The starting design was an 84-residue minibinder set against a PD-(D/E)XK nuclease superfamily protein from Cellulophaga.

Target sequence: MKLPSFFIDDSDSMKYEETIDFFMSWTIRCADSKYLNGSNKTYDRSRLILSKLLHFENAEGLLFSDIKVWKQFENIDLWVELKVNDQDYALIIENKMYSKIHSNQLGRYQKIAEEHYKNDPSRIIIYVLLRPDYELEKQDRPLVILTAFNAVNLEELADCLEEKRTGHDLFDEFWFNWTLDSKEKREKKI

Starting binder: MTLLELAQQFSPSTLEEARRDGRIIAREYKRRGREIRADGSLSKVDRHARLRALQHDAKRALFFLFSKAGTIDEFYRFYDRNVQ

In silico complex, binder last:
């Protein structure tokens, strides 16, 4: 007997943005090196997600520590501070699942982050615009390209996990069941 | 010399001239990217920072070329195809 999905009911609702922010925050926090214990699959998979969000080519040789995550700080959906191999980083994520993007909004967020860290010039700031799928991410490219933001989508993030489920029901439901349904729709259309 | 400084040596006035000059920028971008990836003395964080700075440099260079030629709509497609 299989229990129902956490995310999918009969309403076709598109009101998942806040829930996605919780899962993204949790996934990012699971990648902290204090959870390294050699057999934690959720930790291992979360490192792949965080590496991709930071635009590293892969997670090899990276340790993420001192991870702090704020939701809705300065009206930005996710604000992350961390160390990557002892280098200070900030990761600024705007979660736009199905709402429109305005280019000057992204420019304002960049200025807010730069002002916040004006006395910490060694901190590397990474800006991410998070979309639900490849089609919406592709649609936004003309608006994003002149900003510091890099567009990423949930299907792309889930793809880096190579379908390696963790056995943690909450992690697997979000990253594999929810995103897999979107991926199947895209492949049938193509 | 940055890719933007290199681009500033060109004076494209048509779409085809911007594409021609843009291909020079894109080839140099790819060459420099290969050099950074091959540099065994760079830590992973240092390589990451250098590659991101290079990508930003290429973006500015191409934006300059296509703006100068009055064909900014084509900048987005060219950048996406050759850099992104």

Binder helix 3 ran across the target's strands and loops, with His48 lodged against target Phe56 and Tyr89. Helix 4 laid aromatic side chains on the target helix carrying Pro142, Ile145 and Leu146. Nothing here was measured: the structures were predicted, and every binding outcome was inferred from them. Each variant was compared with its parent, the best design up to that point.

## Variant 1: H48Y/R52L

Binder His48 hydrogen-bonded to target Tyr89 and the Leu54 backbone, while Arg52 rested on target Ile126. The pair was predicted to be unfavorable. The binder could no longer be placed reliably, and the blame could not be divided between the mutations.

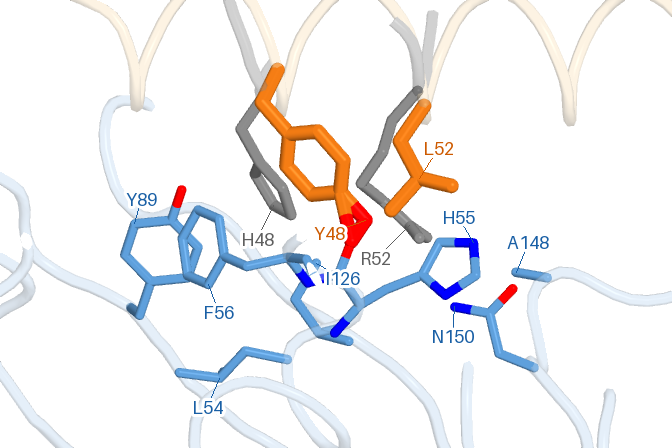
H48Y/R52L, with old side chains gray, new ones orange and target residues blue, including Leu54, Phe56, Tyr89 and Ile126. Each close-up shows one of several predicted models, with close polar atoms joined by dashes; the text follows the consensus of the predictions, so the two can differ.

## Variant 2: L51F/R52M

Binder Leu51 only grazed target Glu57, and Arg52 lay against target Ile126. Bearing both substitutions, the binder was predicted to bind about as strongly as before, so the parent stayed. Phe51 found no lasting partner and Met52 leaned on target His55, suggesting that position 52 did not require a charge.

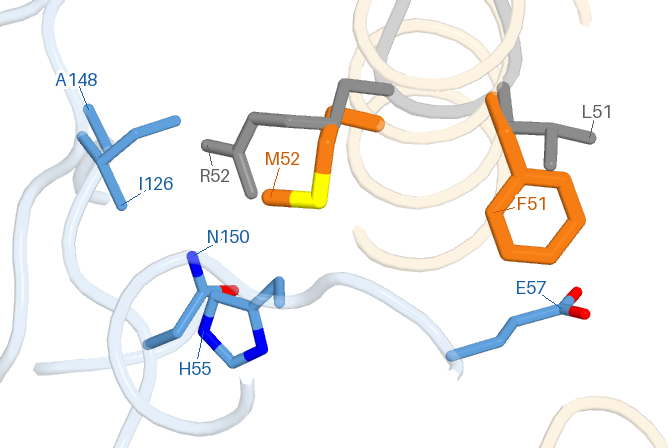
L51F/R52M near target His55, Glu57 and Ile126.

## Variant 3: H56Q

Binder His56 had no consistent contact with the target. The computed effect of H56Q was neutral, and it was not kept. Gln56 brushed target Thr147, Ala148 and Asn150, while among other shifts binder Asp80 lost its salt bridge to target Arg141.

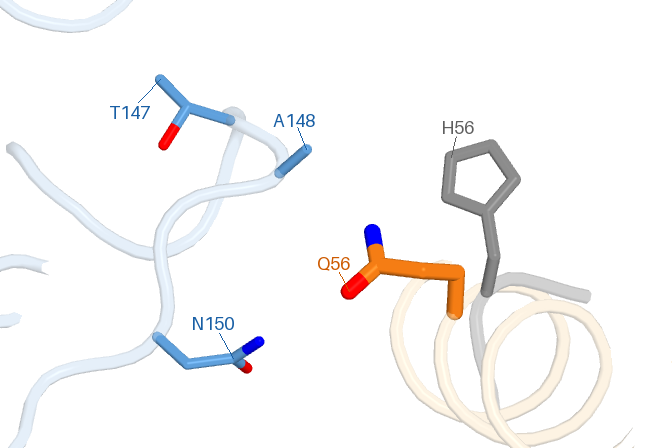
H56Q beside target Thr147, Ala148 and Asn150.

## Variant 4: R52K

Lysine replaced the binder arginine that touched target Ile126. After R52K, the binder showed a loss in predicted affinity. No dependable binding geometry emerged to explain it, but positive charge alone apparently could not stand in for arginine.

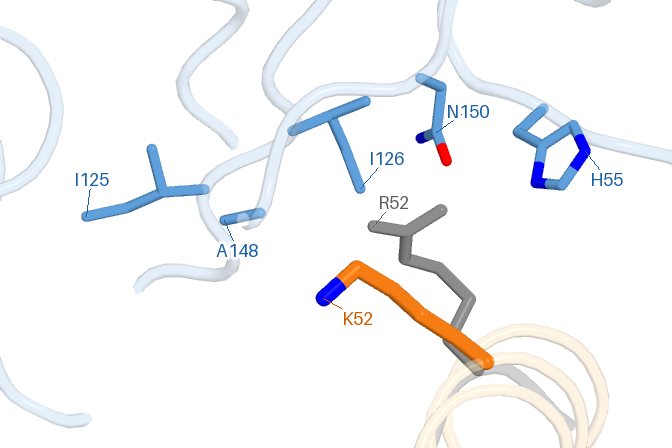
R52K near target His55, Ile126 and Ala148.

## Variant 5: K44M

Binder Lys44 lay along target Phe56, Asn58 and Leu62, hydrogen-bonding to Asn58 and the Glu60 backbone. With K44M applied, predicted binding went up, and this became the parent. Met44 settled against target Gly61 and Leu62, while binder His48 reached target Ile126 and binder Lys59 bonded to the target Phe149 backbone. Methionine may have covered this loop without the cost of partly burying a charge.

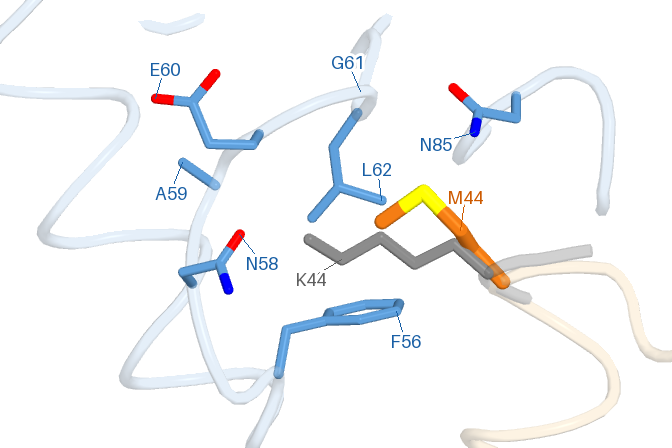
K44M with target Phe56, Asn58, Gly61 and Leu62.

## Variant 6: H48V/A49L

Binder His48 now sat among target Phe56, Tyr89 and Ile126 with its hydrogen bonds intact, and Ala49 just reached target Ile124. H48V/A49L appeared severely detrimental in the prediction. The binder's placement became uncertain. Valine cannot make histidine's side-chain hydrogen bonds, although crowding by Leu49 may also have contributed.

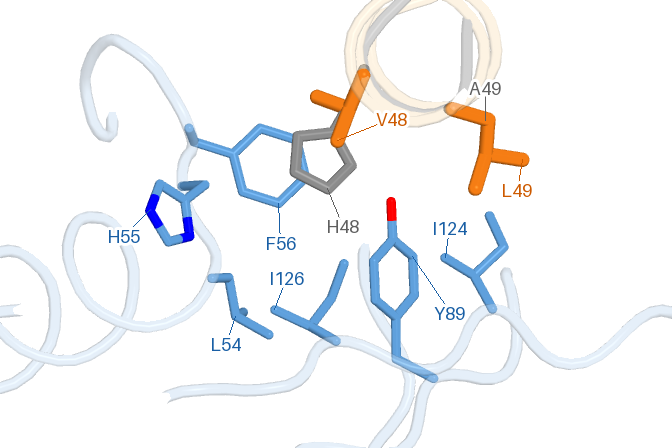
H48V/A49L laid onto the parent's pose, near target Phe56, Tyr89 and Ile124.

## Variant 7: F63T

Binder Phe63 contacted target Ile145 and Leu146. F63T had essentially no predicted effect, and the parent was retained. Thr63 only skimmed Leu146, but binder Ile72 picked up that residue, perhaps making up for the missing ring.

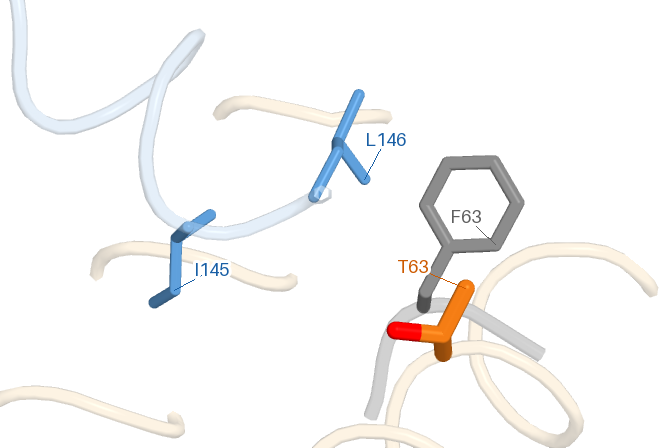
F63T beside target Ile145 and Leu146.

## Variant 8: D73E

Binder Asp73 made only glancing contact with target Arg141. Carrying D73E, the binder was expected to bind less strongly. The complex could not be modelled with confidence, and so marginal a contact did not explain the loss.

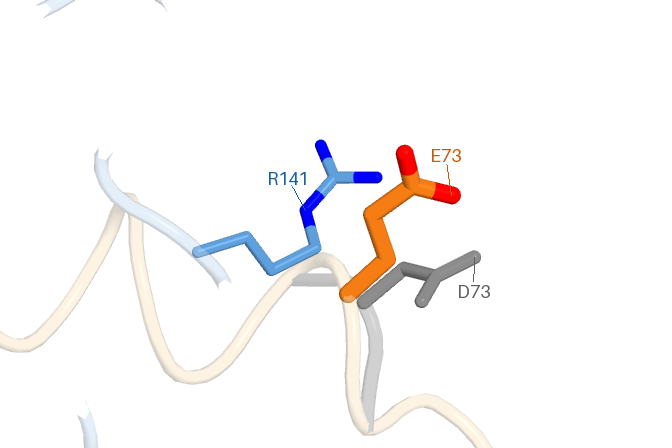
D73E laid onto the parent's pose, with target Arg141.

## Variant 9: F63T/D80E

In this parent, binder Phe63 touched target Ile145 and Leu146, and Asp80 had no stable partner. The modelled effect of F63T/D80E was favorable, and both were carried forward. Glu80 formed a salt bridge with target Arg141, binder Ile72 met target Pro142 and Leu146, and binder His48 bonded to the target His55 backbone. Since F63T alone was neutral, D80E probably made the difference, at least alongside Thr63, possibly through glutamate's longer reach.

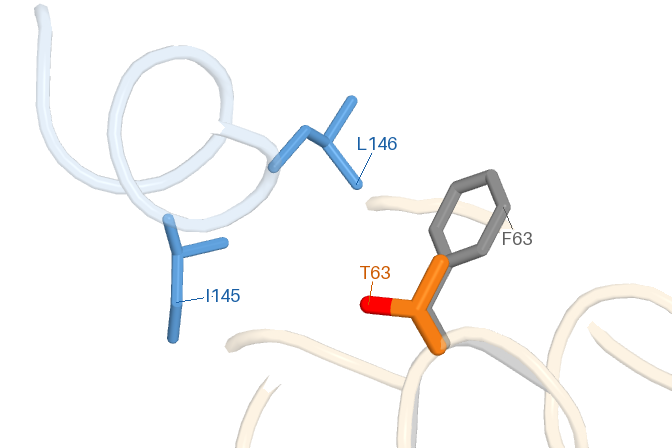
The F63T mutation of this pair, with target Ile145 and Leu146.

## Variant 10: Y76M

Binder Tyr76 lay against target Arg141 and Pro142. After Y76M, computed affinity fell below the parent's. Met76 kept those neighbors and added target Ile145, but binder Phe75 lost target Leu146 and binder His48 lost its bond to target His55. The rigid ring may have helped seat the whole binder.

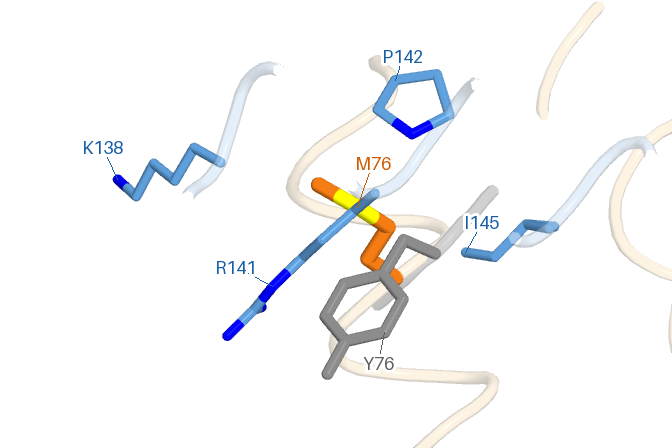
Y76M with target Arg141, Pro142 and Ile145.

## Variant 11: H48M

Binder His48 hydrogen-bonded to target Tyr89 and the Leu54 and His55 backbones, with Phe56 and Ile126 alongside. With methionine substituted, predicted binding dropped sharply. No reliable arrangement of the complex remained. This single mutation suggested that hydrophobic bulk could not replace a compact ring able to donate and accept hydrogen bonds.

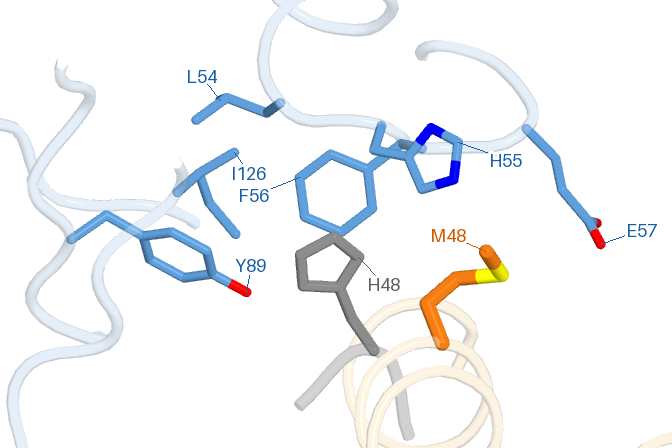
H48M among target Leu54, His55, Phe56 and Tyr89.

## Variant 12: H48M/Y76W

This variant altered both binder His48, in its hydrogen-bond network, and binder Tyr76, over target Arg141 and Pro142. The combination appeared strongly detrimental to modelled binding. The binder again lacked a trustworthy placement. Tryptophan did not rescue H48M, and its own effect could not be separated.

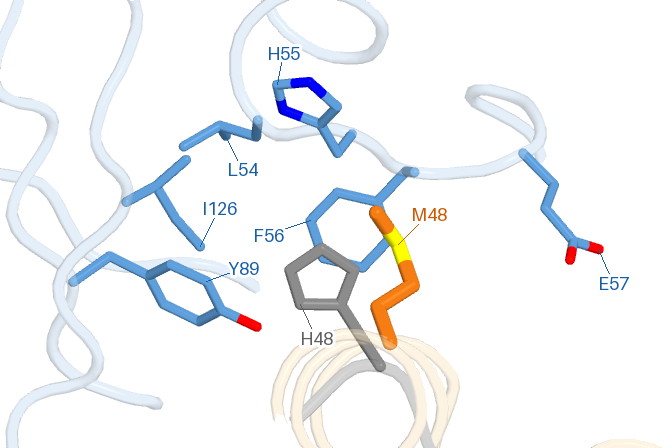
H48M in the double mutant, laid onto the parent's pose, near target Leu54, His55, Phe56 and Tyr89.

## Variant 13: R52Y

Binder Arg52 by now rested on target His55. R52Y was predicted to be favorable and became the parent. Tyr52 contacted target His55 and Ile126 and hydrogen-bonded to the Tyr127 and Ala148 backbones. A ring tipped with a hydroxyl probably supplied both packing and polar anchoring, which the flexible side chains had not. The gain came even though binder Glu80 lost its salt bridge.

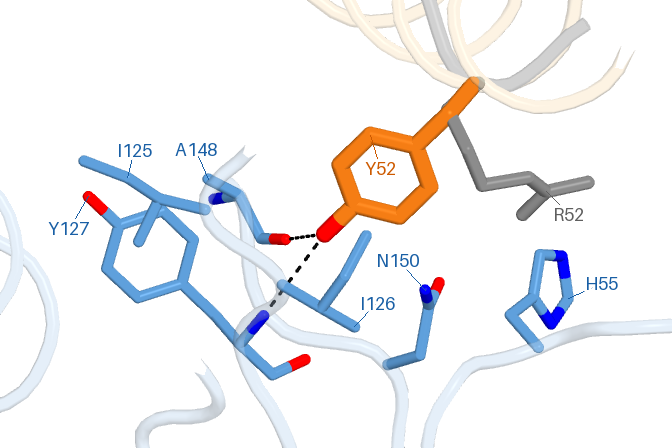
R52Y with target His55, Ile126, Tyr127 and Ala148.

## Variant 14: Y79T

Binder Tyr79 leaned on target Ile145. Bearing Y79T, the binder was predicted to bind more weakly. Thr79 still touched Ile145, but binder Lys59 traded its bonds to the target Thr147 and Phe149 backbones for bonding to Asn150. The smaller side chain likely covered Ile145 less well and let the interface shift.

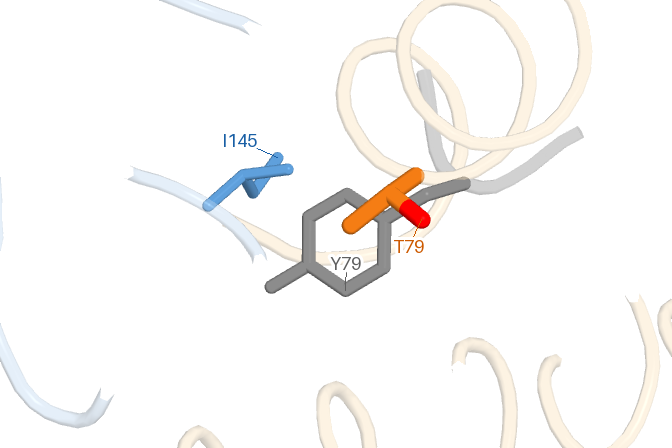
Y79T against target Ile145.

## Variant 15: H56Q

In the current parent, binder His56 sat against target Ala148. The predicted effect of H56Q was favorable, and it was kept. Gln56 held that contact and hydrogen-bonded to the Ala148 backbone, while binder Gln55 bonded to target Asn150. The same mutation had been neutral in variant 3, so the intervening changes may have brought it within bonding range.

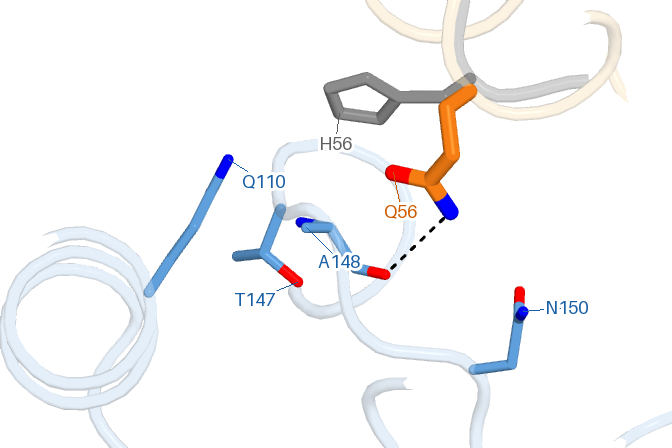
H56Q with target Gln110, Thr147, Ala148 and Asn150.

## The best design and what the predictions favored

Variant 15, carrying K44M/R52Y/H56Q/F63T/D80E, was the best overall. Its predicted binding was far better than the starting design's, and its interface was modelled with confidence.

Final binder: MTLLELAQQFSPSTLEEARRDGRIIAREYKRRGREIRADGSLSMVDRHARLYALQQDAKRALTFLFSKAGTIDEFYRFYERNVQ

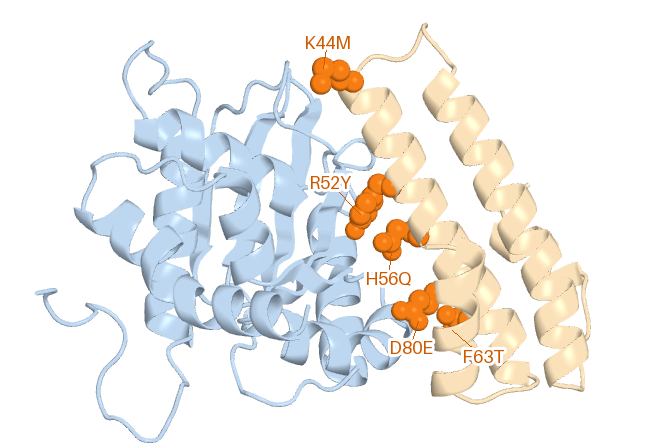
The final complex, with the target pale blue, the binder pale orange and side chains that differ from the start as orange spheres.

Above all, the predictions favored histidine at binder position 48, bonded to target Tyr89 and the Leu54 and His55 backbones. Further along helix 3, they favored side chains that both packed and bonded to target backbone: Tyr52 to target Tyr127, Gln56 to target Ala148, and Lys59 to target Thr147 and Phe149. Position 44 did better with methionine than lysine against target Gly61 and Leu62.

The target helix from Arg141 to Leu146 was best covered by large hydrophobic groups, namely binder Ile72, Phe75, Tyr76 and Tyr79. Binder position 63 needed no ring, and Glu80 seemed helpful, although its salt bridge did not persist. The predictions argued against replacing His48, trading Tyr76 or Tyr79 for smaller nonaromatic residues, and assuming that conservative swaps such as R52K or D73E would be harmless.